# Editing a minibinder against the N-acyltransferase YncA

The target is the N-acyltransferase YncA from Priestia: MIRQGRIGDEAGIAHVHVESWKSTYKGLVPDSFLHSLNAEKRKAVWKKQLESNSVFVAEENGQIVGFASYGKERTNKHPSYTGELYAMYLLTEHQRKGIGKALMHKIAQELVDRDIHTMLTWAFEQNGACQFYEALGGKRIDRADVIIDGTSLSEVAFGWDTLENL

The starting binder is: MEEVFEEVLENIENIGDEEVFERIRAKFEALSVEELEELKEALDEESSFPQHPQSARLIRRLIEAVIDRKRAEQ

Predicted structure:
């Protein structure tokens, strides 16, 4: 079930976030960095996002198994894309079951309801999410390198010129 | 530039706050392209900066956005 995230979901969202980082970036960034990730620190970050109604969660049997956060694109690096998917993560065992597409659909509806008709997202290039975004009609609009704890990773920005087909 | 560098580090955990973000943006806007390039390199070398990966990515992109706009105004 996809629903609006609410106060009280912080721990479930933080758990998914930390576990997904560990599974996604094992072997791509140093283990010491992954071990430094802390669900308690992440709860505080998510409380603010929940207060602004900018998170959808996927829930199964009372457990949060995925989430996506969204809002306005804040940097204006790509002025044609005024919305942004900030993060989307699913627990590994719940991937490839249509949950990601359902989260994207909810975000597209909510952004359009807020009069936002374009969006972008950034994903690491070696992440299977790039194929997911392309399958949903995202086009590659930018590329950048980032350094995480001494390791250089490439990111790709995907843009949607319209949200009505998501 | 050193003042802006310290302000980024002091506020890295709160960069999601709109007031904090816009204050940081204003500080970047006051720097030259050369100073912004130096700031980006200094932040990339700072060992505590990557401990906040989503915030670090946001800050880096903001710097690049300001550089791009200033270069287009040349």
């Amino acid at each position: 079930m996809i629903r609006q995230g609410r106060i009280g979901d912080e721990a479930g969202i933080a758990h998914v976030h930390v576990e997904s980082w560990k599974s996604t970036y094992k072997g791509l960034v140093p283990d010491s960095f992954l071990h430094s990730l802390n669900a308690e620190k992440r709860k505080a970050v998510w409380k603010k996002q929940l207060e602004s109604n900018s998170v959808f969660v996927a829930e199964e049997n009372g457990q949060i198994v995925g989430f996506a956060s969204y809002g306005k694109e804040r940097t204006n690096k790509h002025p044609s894309y005024t919305g942004e998917l900030y993060a989307m993560y699913l627990l590994t065992e719940h991937q490839r079951k249509g949950i990601g597409k359902a989260l994207m659909h909810k975000i597209a509806q909510e952004l359009v309801d807020r009069d936002i008709h374009t969006m972008l997202t950034w994903a690491f290039e070696q992440n299977g999410a790039c194929q997911f975004y392309e399958a949903l009609g995202g086009k590659r609009i930018d590329r950048a390198d980032v350094i995480i704890d001494g390791t250089s990773l490439s990111e790709v920005a995907f843009g949607w010129d319209t949200l009505e087909n998501l | 530039m050193e003042e802006v560098f310290e302000e980024v580090l002091e506020n890295i955990e709160n960069i999601g706050d709109e007031e904090v973000f816009e204050r940081i943006r204003a500080k970047f806007e006051a720097l030259s392209v050369e100073e912004l390039e130096e700031l980006k390199e200094a932040l990339d070398e700072e060992s505590s900066f990557p401990q906040h990966p989503q915030s670090a990515r946001l800050i880096r992109r903001l710097i690049e956005a300001v550089i791009d706009r200033k270069r287009a105004e040349q």

Every structure and outcome here comes from computer prediction, not from an experiment.

1. Does I15D+D68N weaken binding by the parent, the best design so far? Yes, it is predicted to bind far less well. The binder's Ile15 only grazes the target's Arg74, while its Asp68 forms a salt bridge with the target's Lys77. Asparagine lacks the charge for that bridge, a possible cause, but the variant cannot be placed reliably and either edit could be responsible.

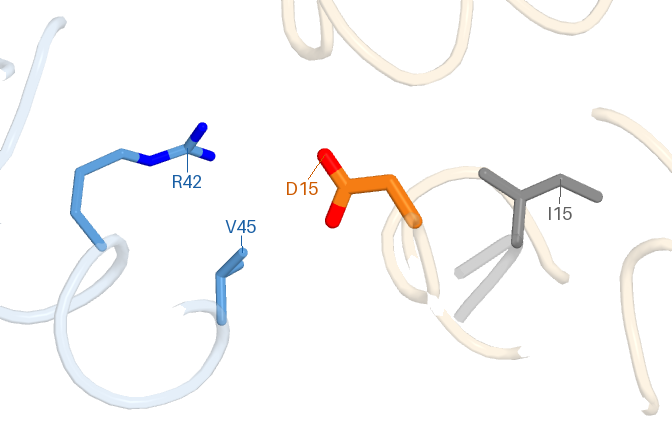
I15D overlaid on the parent's pose near the target's Arg42 and Val45, with the old side chain gray, the new one orange and target residues blue. Only one of the repeated predictions is pictured each time, with dashes for its possible hydrogen bonds; a bond that most other predictions lack is treated as absent in the text.

2. Would F21P+L58E+L62I hurt how the binder sticks? Yes, it is predicted to hurt badly, leaving no dependable pose. The parent's Phe21, Leu58 and Leu62 lie against or near the target's loop at Arg74 and Thr75. Proline may disrupt the binder's second helix, and glutamate puts charge into a hydrophobic patch.

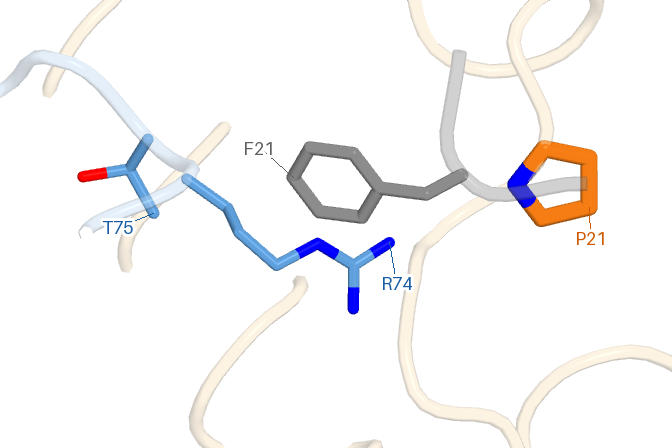
F21P overlaid on the parent's pose, with the target's Arg74 and Thr75.

3. What's the likely effect of R57K+R60E? A large predicted loss in binding, with the binder's position uncertain. The parent's Arg57 rests on the target's Phe124 and pairs with Glu155, while its Arg60 hydrogen-bonds to the target's Asp145 backbone. Lysine keeps the charge but lacks arginine's flat, branched tip, and glutamate brings negative charge to an acidic area. Either could matter.

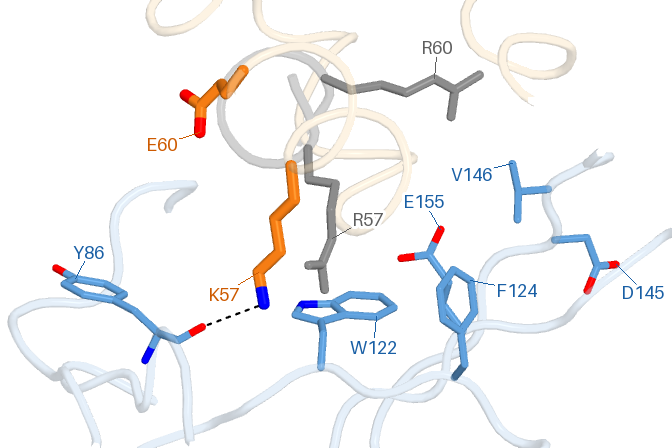
R57K+R60E beside the target's Trp122, Phe124, Asp145 and Glu155.

4. Does F21M+R25E+L62M make the binder less effective? Yes, far less in the prediction, which finds no trustworthy pose. The methionines replace the binder's Phe21 and Leu62, which lean on the target's Arg74 and Thr75, with more flexible chains. The binder's Arg25 donates a hydrogen bond to the target's Arg74 backbone, something a charged glutamate cannot do.

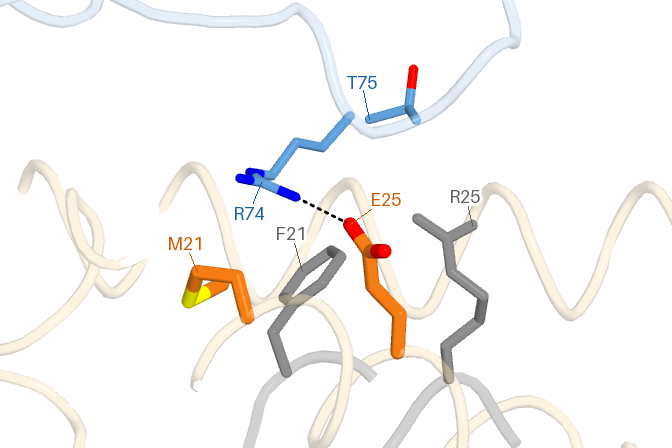
F21M+R25E beside the target's Arg74 and Thr75.

5. Would Q54K+L62I hurt binding? Yes, a severe loss is expected, and no clear pose emerges. The binder's Gln54 hydrogen-bonds to the target's His17, and lysine, which can only donate such bonds, may suit that site poorly. Isoleucine branches close to the backbone and could also spoil the fit of the binder's Leu62 against the target's Thr75.

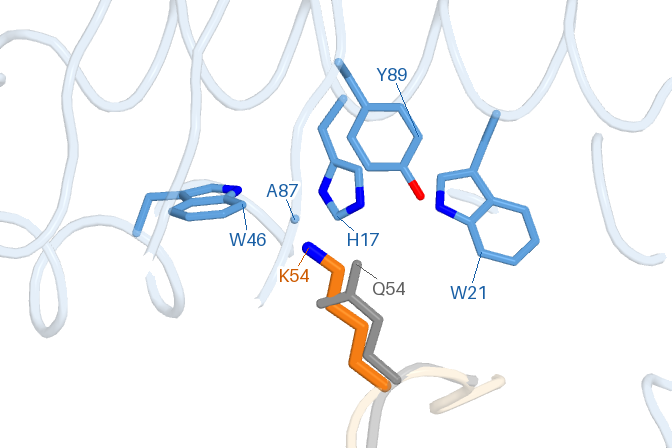
Q54K overlaid on the parent's pose, with the target's His17, Trp21 and Tyr89.

6. What should we expect from P50M+R61P? Binding is predicted to be much weaker, without a settled pose. The binder's Pro50 sits against the target's Asp149, and its Arg61 lies on the target's Trp122 while forming a salt bridge with Glu155. Proline can reproduce neither of the arginine's roles and may kink the binder's last helix, though methionine's share is unknown.

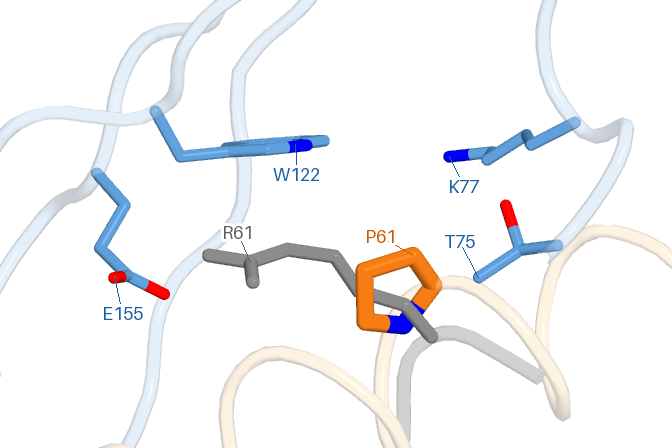
R61P beside the target's Thr75, Lys77, Trp122 and Glu155.

7. Does L58F+R61I+E64D make the binder less effective? Yes, the predicted drop is large and the placement unreliable. In the parent, Leu58 and Glu64 only brush the target's loop from Arg74 to Lys77. Isoleucine is too short and too neutral to replace the binder's Arg61 at the target's Glu155, a plausible cause, although the other edits may contribute.

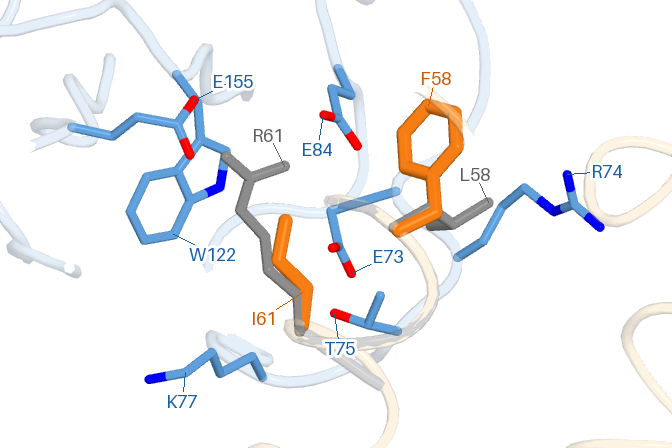
L58F and R61I overlaid on the parent's pose, with the target's Arg74, Thr75, Trp122 and Glu155.

8. Would F21G+R61T hurt how the binder sticks? Yes, it is predicted to hurt greatly, and the docking is again uncertain. Glycine removes the binder's ring from the target's Arg74, and threonine gives up the length and charge that serve the target's Trp122 and Glu155. Both edits probably leave gaps.

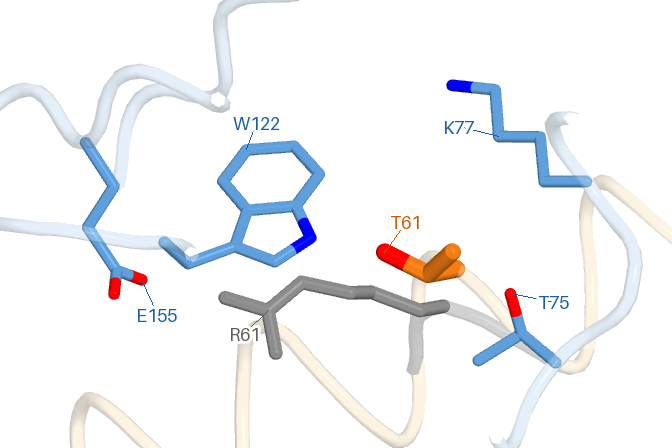
R61T with the target's Thr75, Lys77, Trp122 and Glu155.

9. What's the likely effect of G16F+P50L? A predicted gain in binding, and this becomes the parent. The binder's Phe16 keeps glycine's backbone hydrogen bond to the target's Arg74 and adds packing against Tyr86. Its Leu50 still meets the target's Asp149 but also reaches Phe33 and Ile148. Extra hydrophobic contact may explain the gain, though neither edit is tested alone. The interface shifts too: the binder's Gln51 gains hydrogen bonds to the target's Lys41 and Arg42, its Arg57 trades the target's Phe124 for Trp122, and its Gln54 lets go of the target's His17.

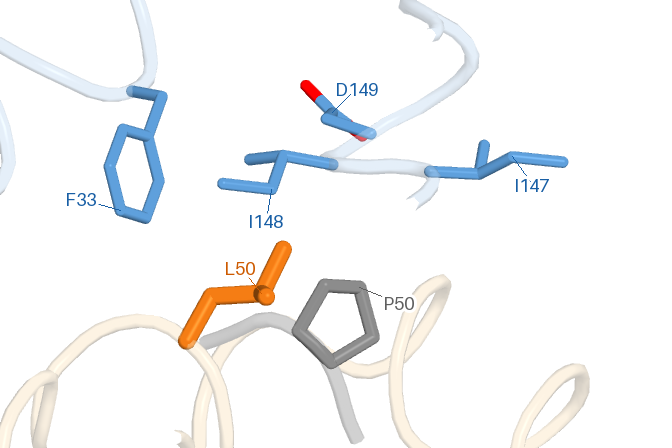
P50L beside the target's Phe33, Ile147, Ile148 and Asp149.

10. Does R61F+E64L make the binder less effective? Yes, much less by prediction, with no credible pose. The parent's Arg61 lies across the target's Thr75, Lys77 and Trp122 and pairs with Glu155, while its Glu64 rests on the target's Lys77. Both replacements offer hydrophobic bulk without charge, which suggests that bulk is not enough here.

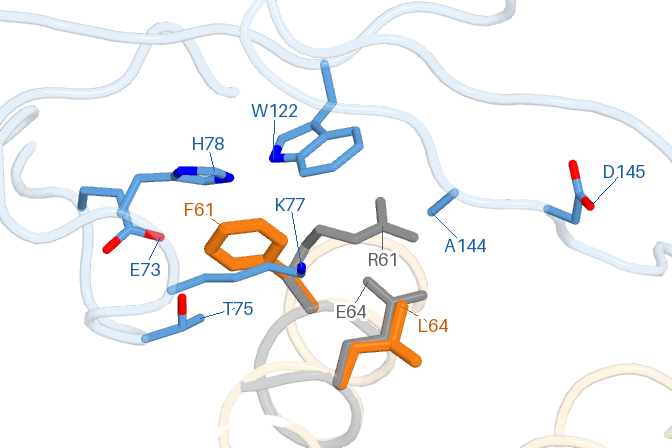
R61F+E64L overlaid on the parent's pose, with the target's Thr75, Lys77 and Trp122.

11. Would Q51E+Q54E hurt binding? No, it is expected to help, and both edits are carried forward. At binder position 51, a hydrogen bond to the target's Lys41 becomes a salt bridge. At binder position 54, glutamine reaches the target's Trp46, Gln49 and Ser69, whereas glutamate hydrogen-bonds to His17 and Tyr89; both touch Ala87. Glutamate keeps glutamine's shape while adding charge and accepting hydrogen bonds well, which plausibly suits these partners.

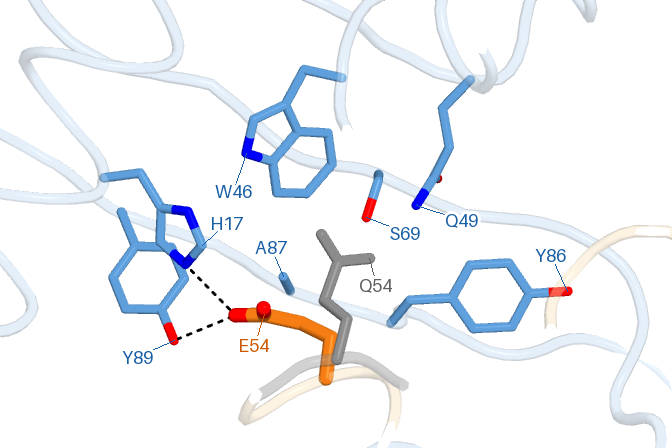
Q54E among the target's His17, Trp46, Gln49, Ser69, Ala87 and Tyr89.

12. What's the likely effect of N14D+I15L+A42R? Binding is predicted to be stronger, so this is the new parent. None of the old residues touches the target consistently. Now the binder's Asp14 forms a salt bridge with the target's Lys48, and its Leu15 backbone hydrogen-bonds to the target's Arg74. That arginine also gains a salt bridge from the binder's Glu18 and packing from its Leu58, so the binder's loop may be better seated. The binder's new Arg42 makes no lasting contact, and its role is unexplained.

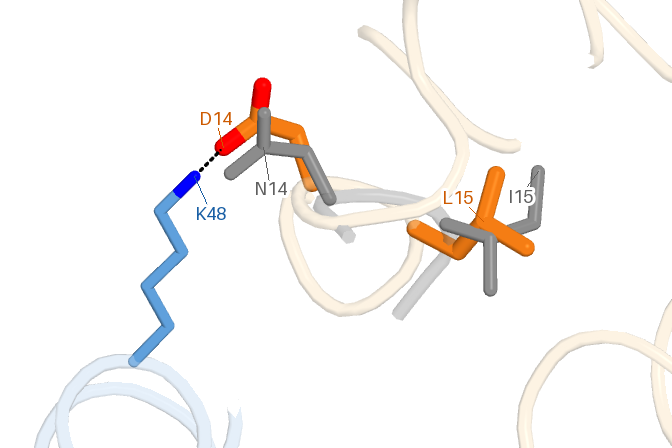
N14D and I15L near the target's Lys48.

13. Does E13D+R57F make the binder less effective? Yes, it is predicted to be far less effective. The binder's Asp13 rests on the target's Val45, which glutamate only skimmed. Its Phe57 finds the target's Trp21, Phe124, Val146 and Ile148, but gives up arginine's salt bridge with Glu155 and hydrogen bond to the Trp122 backbone. The binder's Glu18 and Leu58 also release the target's Arg74. The new hydrophobic contacts apparently do not make up for these losses.

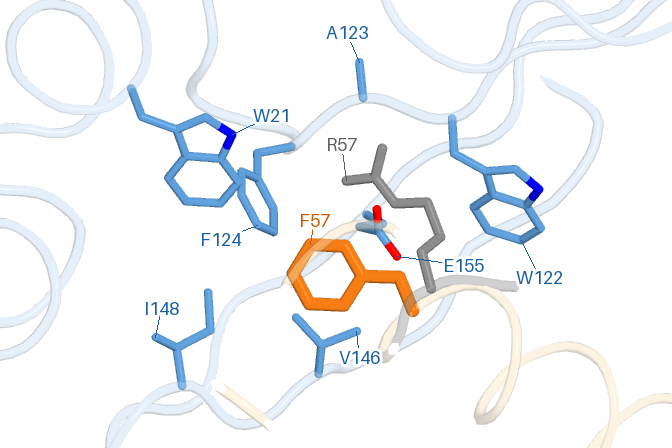
R57F among the target's Trp21, Trp122, Phe124, Val146, Ile148 and Glu155.

14. Would E51R+R61M hurt how the binder sticks? Yes, a steep loss is predicted, with no stable placement. Arginine at binder position 51 puts positive charge where glutamate paired with the target's Lys41. Methionine retains much of the length of the binder's Arg61 but cannot form its salt bridge with the target's Glu155. Either change could account for the result.

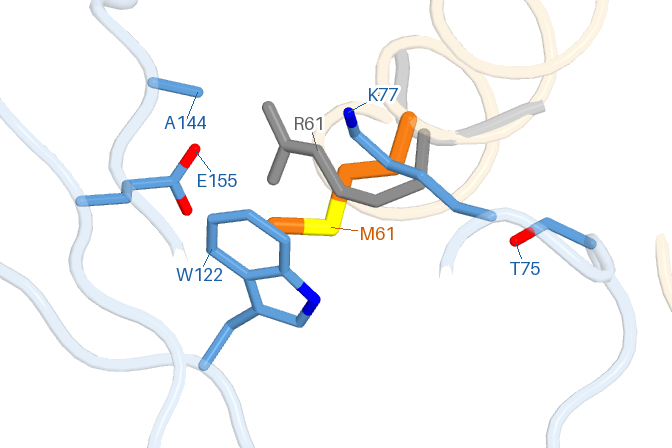
R61M overlaid on the parent's pose, with the target's Lys77, Trp122 and Glu155.

15. What should we expect from E64L+D68P? A large loss in predicted binding. The binder's Glu64 and Asp68 both engage the target's Lys77, by packing and by a salt bridge respectively. Leucine hardly reaches that lysine, and proline makes no regular contact and may distort the helix. The binder's Arg61 also slips off the target's Thr75 and Lys77, suggesting that these acids help hold the helix against the loop.

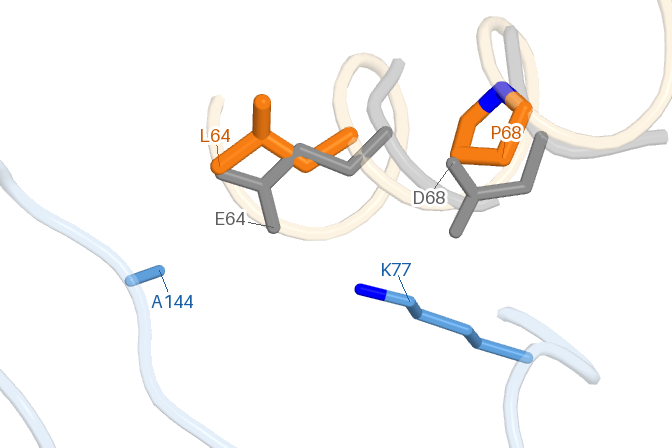
E64L+D68P beside the target's Lys77 and Ala144.

16. Does F16E+R57V make the binder less effective? Yes, markedly so in the prediction. The parent's Phe16 lies against the target's Gln49 and Ser52, whereas glutamate merely grazes Lys48 and Arg74. The binder's Val57 touches the target's Val146 but abandons Trp122 and Glu155, and its Glu54 loses the hydrogen bond to the target's Tyr89. As with phenylalanine at position 57, hydrophobic contact seems a poor substitute for arginine's polar bonds, though the missing ring at 16 may count too.

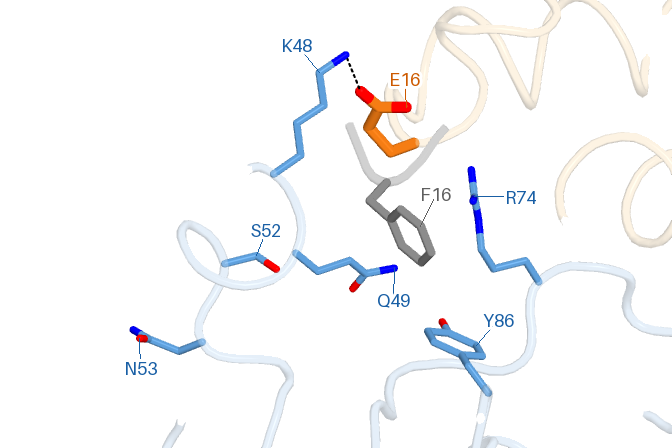
F16E near the target's Lys48, Gln49, Ser52 and Arg74.

17. Would D14Y+F16H+D44M hurt binding? Yes, it is predicted to hurt a great deal. The binder's Tyr14 touches the target's Lys48 without aspartate's salt bridge, and its His16 moves to that lysine from the target's Gln49 and Ser52. Its Met44, like the aspartate before it, scarcely meets the target. The binder's Glu18 and Leu58 again lose the target's Arg74, so the loop edits are the likelier cause.

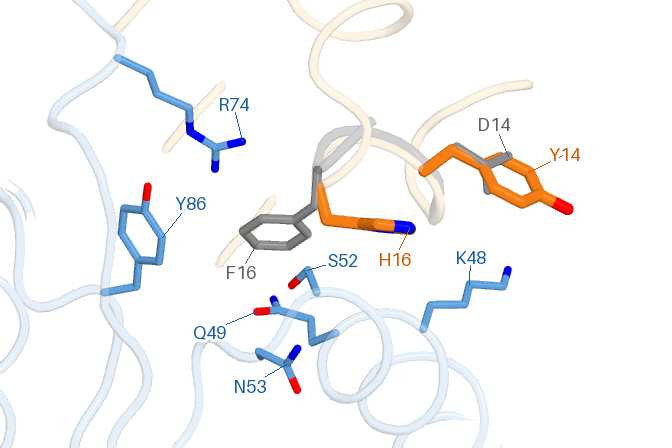
D14Y and F16H near the target's Lys48, Gln49, Ser52 and Arg74.

The best design is the parent from trial 12, carrying N14D+I15L+G16F+A42R+P50L+Q51E+Q54E. It has a confidently modelled interface and is predicted to bind far better than the start.

Its sequence is: MEEVFEEVLENIEDLFDEEVFERIRAKFEALSVEELEELKERLDEESSFLEHPESARLIRRLIEAVIDRKRAEQ

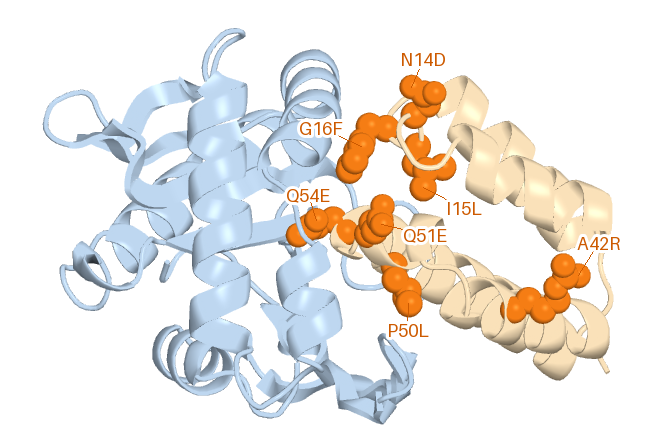
The whole final complex, with the target pale blue, the binder pale orange and side chains that differ from the start as orange spheres.

So what does this target want? The predictions favor arginines at binder positions 57 and 61, lying on the target's Trp122 and pairing with Glu155. They favor acids on the binder facing the target's lysines: Asp14 at Lys48, Glu51 at Lys41, and Glu64 and Asp68 at Lys77. The binder's Glu54 suits the target's His17 and Tyr89. The target's loop at Arg74 and Thr75 is best served by packing from the binder's Phe21, Leu58 and Leu62, a salt bridge from its Glu18, and hydrogen bonds from its Arg25 and the backbone of its Leu15. Phenylalanine at binder position 16 and leucine at 50 add favored hydrophobic bulk.

Because the edits always come in groups, each single preference is an inference. Taken together, the predictions argue against trading salt bridges for hydrophobic contact, reversing charges at the interface, and putting new prolines into the binder's contacting helices.